Researcher: Where does the design start, and how does it sit?

The target is mannose-binding protein from Penaeus vannamei: MKVLLFLTVVAVALGDDDVVDEDRGDSEYHFAWLHDGGRTYDWQGANSYCSSLGRGWKGISIETREENDFVTDVIEHHELPWVWTGGQRRGRDFVWPSGARFVGLNWSHTGGKKQPQPDNREQGGENCVAVLNDFYDDGVRWHDIACHHEKSIICERDD

The starting 76-residue minibinder is: MSEEERKKRRAQILFGGMSAKEVVKNNGVSLEDFKGWLERRLEKIRANKNKTEKQELREEALEELLEEAEEEEKKQ

Modeller: Structures and outcomes here are all computed, with nothing measured. The binder's loop residue Phe15 and helix 2 lie against target Trp82. Helix 3 follows the target's Asn133 to Asp137 stretch, and helix 4 reaches target Glu79.

Researcher: The first trial makes p.Arg40Ser, p.Arg41Phe and p.Ile45Asn in helix 3. Arg40 forms salt bridges with target Asp134 and Asp137 and hydrogen-bonds to the nearby backbone. Arg41 and Ile45 only graze the target. These changes would impair recognition: true?

Modeller: True, predicted recognition is impaired. Phe41 meets target Asn133 and Asn45 hydrogen-bonds to Glu79, but Ser40 holds nothing steadily. Losing arginine's charge and reach probably outweighs those additions.

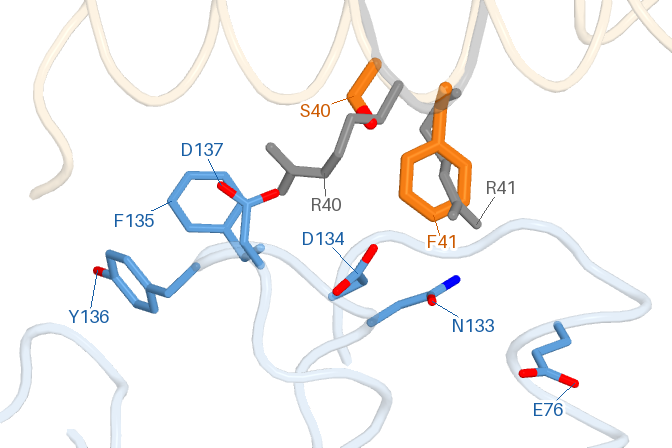
Binder p.Arg40Ser and p.Arg41Phe near target Asp134 and Asp137, with old side chains gray, new ones orange and target residues blue. Throughout, dashed lines are the polar contacts of just the one model drawn; the description keeps to bonds found in a majority of the models.

Researcher: Do p.Ala11Thr, p.Trp37Arg and p.Arg40His cost us binding? Ala11 has no stable partner, while Trp37, near Arg40, rests on target Pro81 and Phe135 and hydrogen-bonds to Asn133's backbone.

Modeller: Yes, much predicted binding is lost, and no reliable pose emerges. Putting charge on a nonpolar patch while removing Arg40 may be responsible.

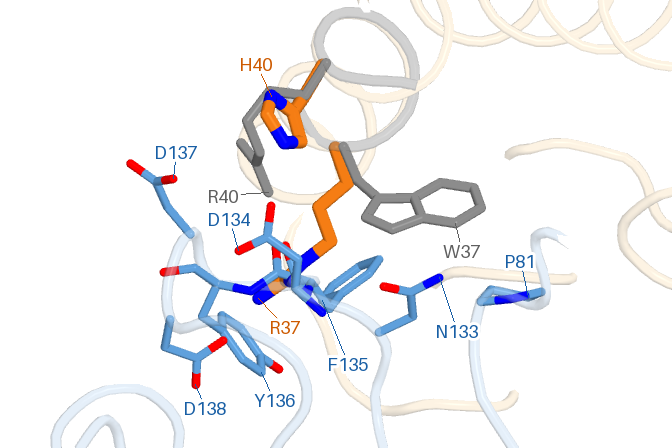
Binder p.Trp37Arg and p.Arg40His, overlaid on the earlier pose, near target Pro81, Phe135 and Asp137.

Researcher: Are p.Phe34Gln, p.Arg40Met and p.Arg58Gln expected to increase affinity? Phe34 touches target Phe135, Arg40 pairs with the aspartates, and Arg58 lies against Glu79.

Modeller: No, a large decrease is expected, with the binder's placement uncertain. Removing positive charges beside acidic residues is a plausible cause, though no change is isolated.

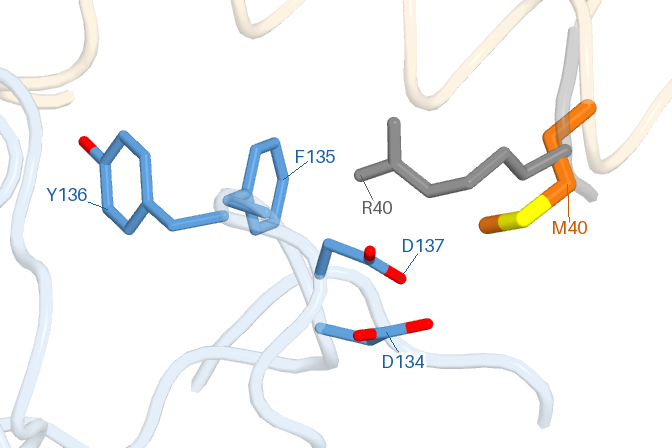
Binder p.Arg40Met near target Asp134 and Asp137.

Researcher: Do p.Asn26Met, p.Asn27Val and p.Gly28Ser favour or disfavour binding? At the end of helix 2, Asn27 touches target Trp82 and hydrogen-bonds with His149 and Lys151. Its neighbours just brush His149.

Modeller: They strongly disfavour predicted binding and leave no dependable pose. Valine's side chain cannot hydrogen-bond, and replacing glycine may strain the turn.

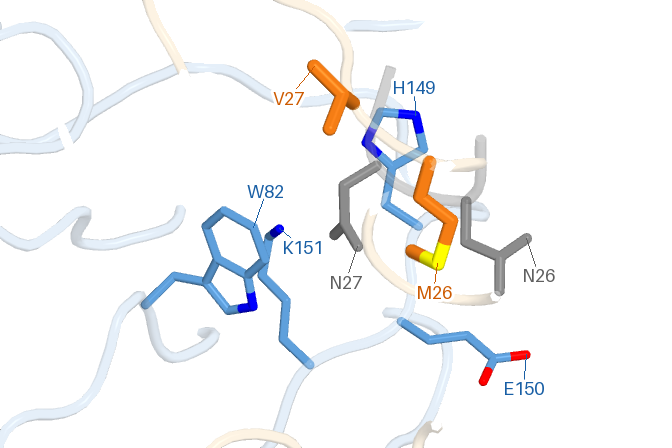
Binder p.Asn26Met and p.Asn27Val, overlaid on the earlier pose, near target Trp82, His149 and Lys151.

Researcher: Is p.Glu43Lys likely to gain or lose affinity? Glu43, in helix 3, has no lasting target contact.

Modeller: It is predicted to gain, and becomes the best design so far. Lys43 has no partner either, though binder Arg58 gains a salt bridge with target Glu79. Extra positive charge may suit this acidic surface from a distance.

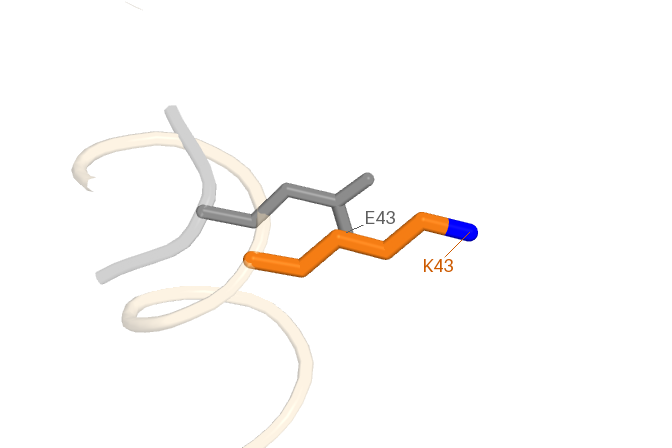
Binder p.Glu43Lys, with no target residue close enough to draw.

Researcher: Would p.Val29Ala, p.Asp33Ser and p.Arg40Asn bind less well than that design? Loop residue Val29 touches target Phe135, Asp33 touches Tyr136, and Arg40 pairs with Asp134.

Modeller: Yes, far less well in the prediction. Ala29 and Ser33 both reach Phe135, but Asn40 only skims Asp137. A short, neutral amide probably cannot replace arginine's bonds.

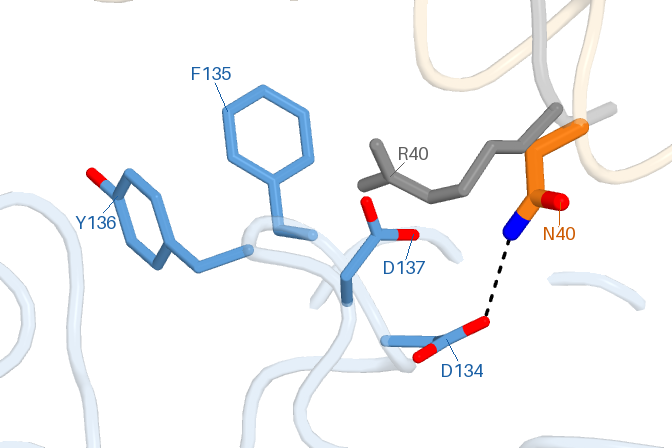
Binder p.Arg40Asn near target Asp134, Phe135 and Asp137.

Researcher: The changes p.Phe15Trp, p.Asn26Asp and p.Arg40Tyr would impair recognition: true? Phe15 nestles among target residues including Trp33, Leu80, Pro81 and Trp82. Asn26 grazes Glu150, and Arg40 holds Asp134.

Modeller: True, predicted recognition suffers badly, and no pose is trustworthy. Tryptophan might crowd the site and aspartate repel Glu150, but Arg40 is also gone, so the cause is unresolved.

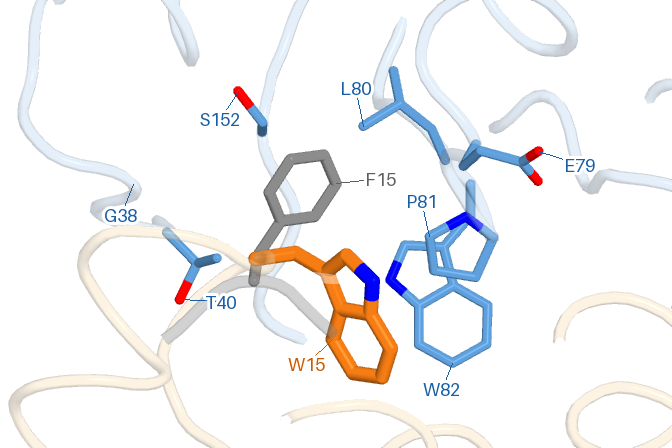
Binder p.Phe15Trp near target Leu80, Pro81 and Trp82.

Researcher: Do p.Ile13Val, p.Phe15Met and p.Asn27His cost anything? Ile13 brushes target Pro81, Phe15 lies on Pro81 and Trp82, and Asn27 bonds with His149 and Lys151.

Modeller: Yes, predicted binding falls. Val13 still brushes Pro81, but Met15 leaves both rings. His27 keeps Trp82 and bonds to Glu150's backbone instead of its former partners. Either lost ring packing or altered hydrogen bonding could explain it.

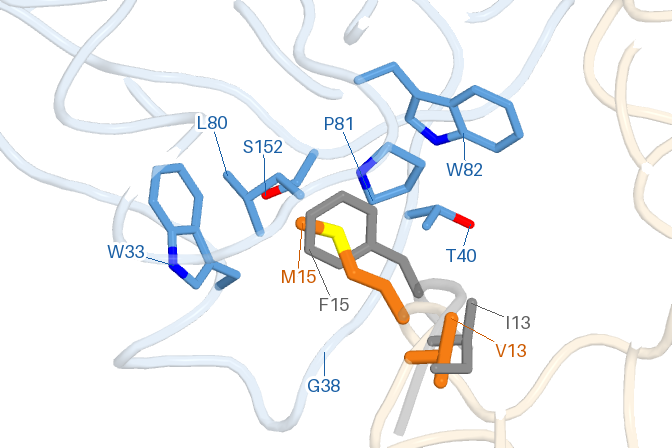
Binder p.Phe15Met and p.Ile13Val near target Leu80, Pro81 and Trp82.

Researcher: Are p.Asp33Asn, p.Phe34Tyr and p.Arg58Lys expected to increase affinity? Asp33 touches target Tyr136, Phe34 now only grazes Phe135, and Arg58 pairs with Glu79.

Modeller: No, a large decrease is expected. Asn33 and Tyr34 both meet Phe135, but Lys58 lacks the salt bridge, and binder Phe15 loses some packing. The harm may be spread across the interface.

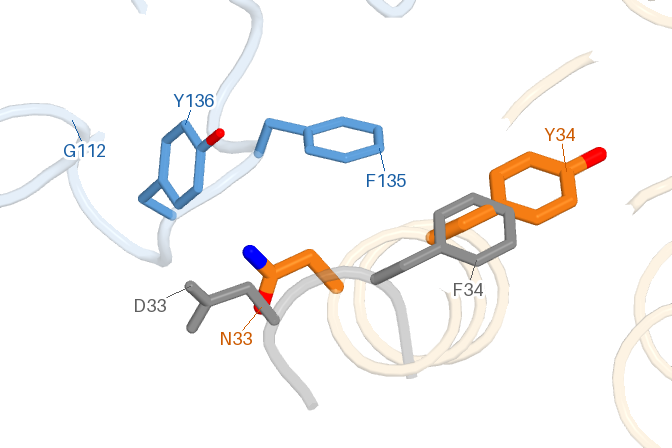
Binder p.Asp33Asn and p.Phe34Tyr near target Phe135 and Tyr136.

Researcher: Do p.Lys8Glu, p.Phe34Leu and p.Arg41Met favour or disfavour binding? Lys8, in helix 1, has no steady partner, Phe34 skims target Phe135, and Arg41 now forms a salt bridge with Asp134.

Modeller: They favour predicted binding, and all carry forward. Glu8 and Met41 make no stable contact, but Leu34 settles against Phe135, and binder Arg58 gains a hydrogen bond to Glu79's backbone. Leucine may fit better, though the credit belongs to the set.

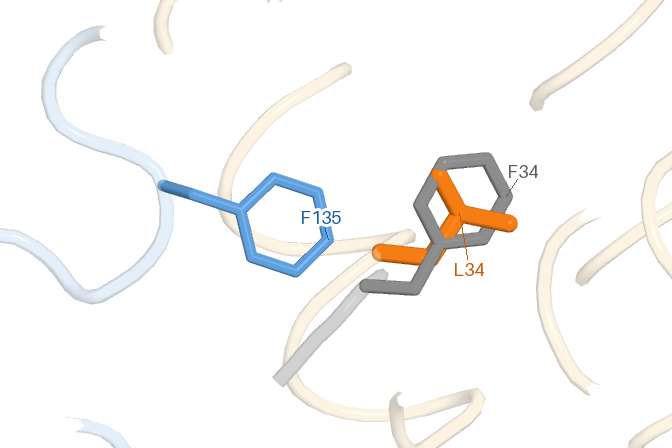
Binder p.Phe34Leu beside target Phe135.

Researcher: Is p.Asp33Val likely to gain or lose affinity? Asp33, in helix 3, now lies against target Phe135 and Tyr136.

Modeller: A loss is predicted. Val33 touches both rings, but binder Val29 and Leu34 lose Phe135 as Phe15 gains it. The surrounding packing seems to be disturbed.

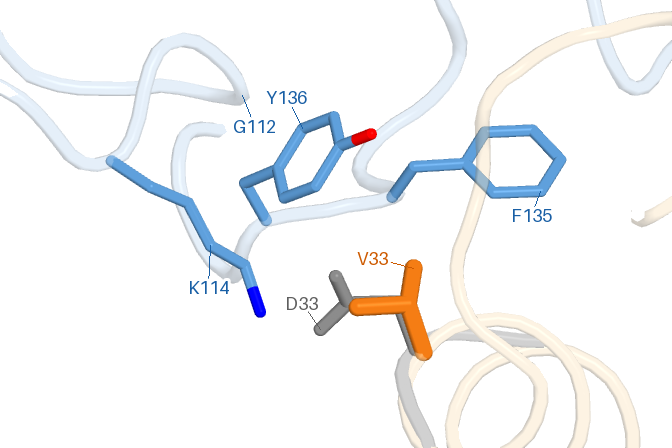
Binder p.Asp33Val near target Lys114, Phe135 and Tyr136.

Researcher: Would p.Asp33Leu, replacing that same aspartate against those rings, bind less well than the best design so far?

Modeller: Yes, less well as modelled. Leu33 keeps only Tyr136, binder Leu34 loses Phe135, and Arg40 loses its salt bridge to target Asp137. Both nonpolar replacements appear to unsettle helix 3, although the contacts do not show why aspartate suits it.

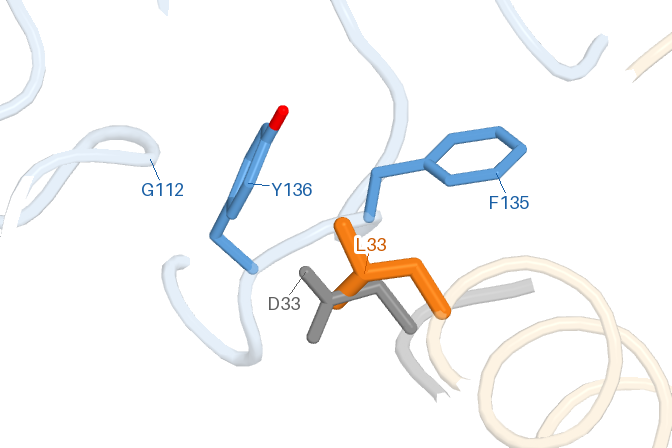
Binder p.Asp33Leu near target Phe135 and Tyr136.

Researcher: On its own, p.Asn27Val would impair recognition: true? Asn27 touches target Trp82 and hydrogen-bonds with His149, Glu150 and Lys151.

Modeller: True, predicted recognition is severely impaired. Val27 retains Trp82 but none of the hydrogen bonds, and binder Arg40 loses its pairing with Asp137. This isolated change suggests that position 27 needs polar bonding as well as packing.

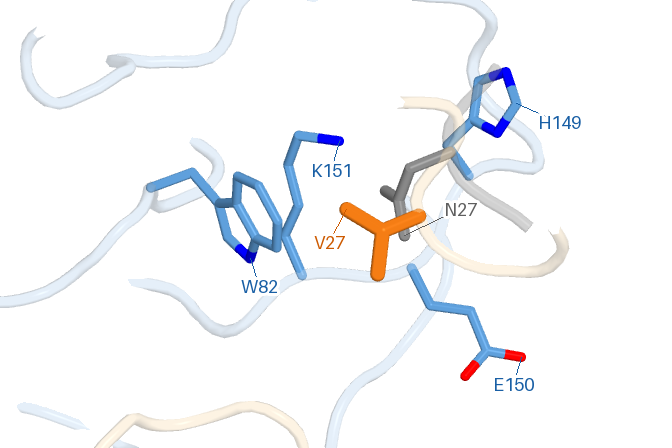
Binder p.Asn27Val near target Trp82, His149, Glu150 and Lys151.

Researcher: Do p.Gln12Thr, p.Leu34Val and p.Arg58Ile cost us binding? Gln12 touches target Gly37 and Leu34 touches Phe135. Arg58 pairs with Glu79 and bonds to the backbone there and at His78.

Modeller: No, predicted binding holds, though the changes are not kept. Thr12 barely reaches the target, while Val34 and Ile58 still lie against Phe135 and Glu79 respectively. Binder Met41 gains Glu79, and Lys44 pairs with Asp134, perhaps offsetting Arg58's lost bonds.

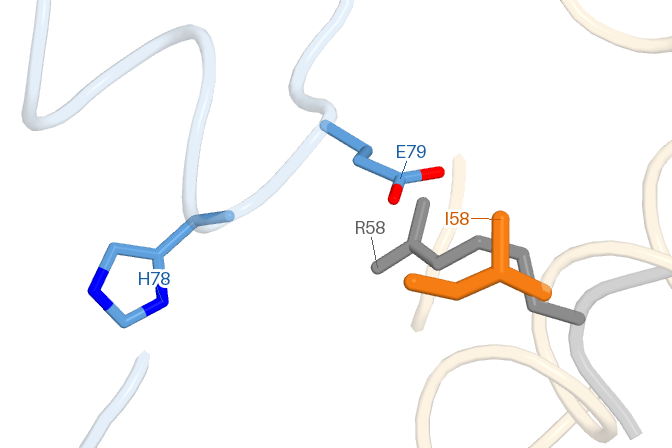
Binder p.Arg58Ile near target His78 and Glu79.

Researcher: Are p.Lys7Ala, p.Gln12Met and p.Glu68Gln expected to increase affinity? Gln12 rests on target Gly37, while Lys7 and helix 4's Glu68 have no steady partners.

Modeller: Yes, an increase is expected, and all are kept. Met12 lies on target Gly38, and binder Met41 reaches Glu79. Ala7 and Gln68 remain without partners. Methionine may cover the exposed glycine backbone well, but its contribution is not isolated.

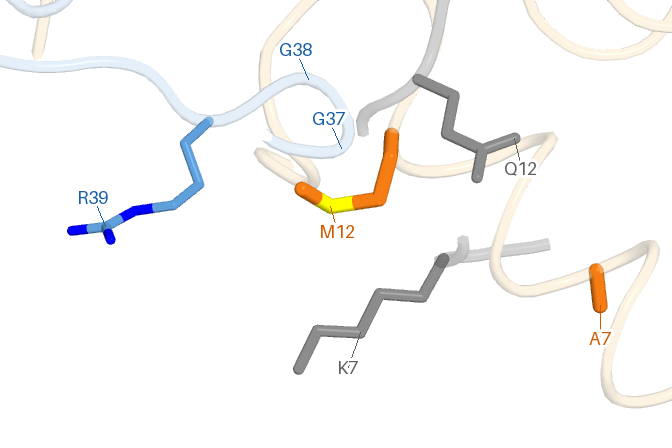
Binder p.Gln12Met and p.Lys7Ala, with target Gly37, Gly38 and Arg39.

Researcher: Does p.Trp37Phe favour or disfavour binding? Trp37 covers target Leu80, Pro81 and Phe135 and hydrogen-bonds to Asn133's backbone.

Modeller: Neither, in the prediction, and tryptophan stays. Phe37 keeps Pro81 and Phe135 while giving up Leu80 and the hydrogen bond, and binder Leu14 gains Pro81. Aromatic packing seems to matter more than that bond.

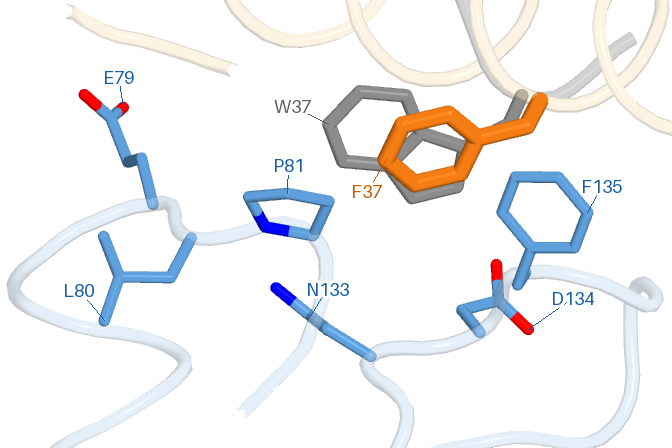
Binder p.Trp37Phe near target Leu80, Pro81, Asn133 and Phe135.

Researcher: Which design is best overall?

Modeller: The one carrying p.Lys7Ala, p.Lys8Glu, p.Gln12Met, p.Phe34Leu, p.Arg41Met, p.Glu43Lys and p.Glu68Gln. It is predicted to bind far better than the start, with a confidently modelled interface.

Its sequence is: MSEEERAERRAMILFGGMSAKEVVKNNGVSLEDLKGWLERMLKKIRANKNKTEKQELREEALEELLEQAEEEEKKQ

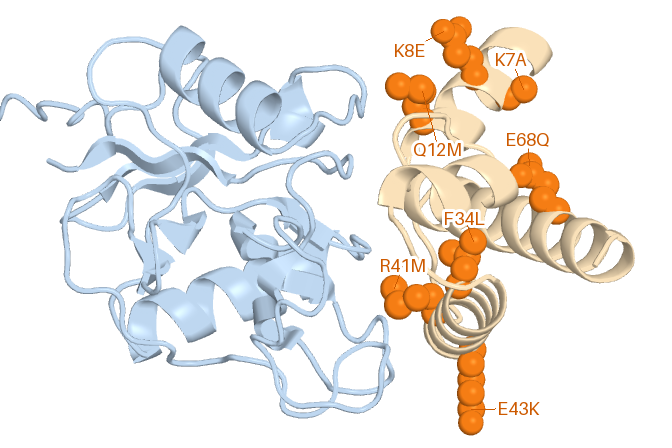
The final complex, with the target pale blue, the binder pale orange and side chains differing from the start as orange spheres.

Researcher: What does this target want from a binder?

Modeller: The predictions favour nonpolar cover for target Pro81, Trp82 and Phe135, supplied by binder Phe15, Val23, Val29, a leucine or perhaps valine at 34, and tryptophan or phenylalanine at 37. Around that, they favour Asn27 bonding to the target's His149 to Lys151 loop and Arg40 facing Asp134 and Asp137. Every variant lacking Arg40 fares worse, though each has other changes too.

Lysine at 43 helps, apparently indirectly. Methionines at 12 and 41 arrive in favourable combinations, and Arg58 suits target Glu79 but can be replaced in at least one setting. The clearest things to avoid are valine at 27 and valine or leucine in place of Asp33, even though both positions touch aromatic rings.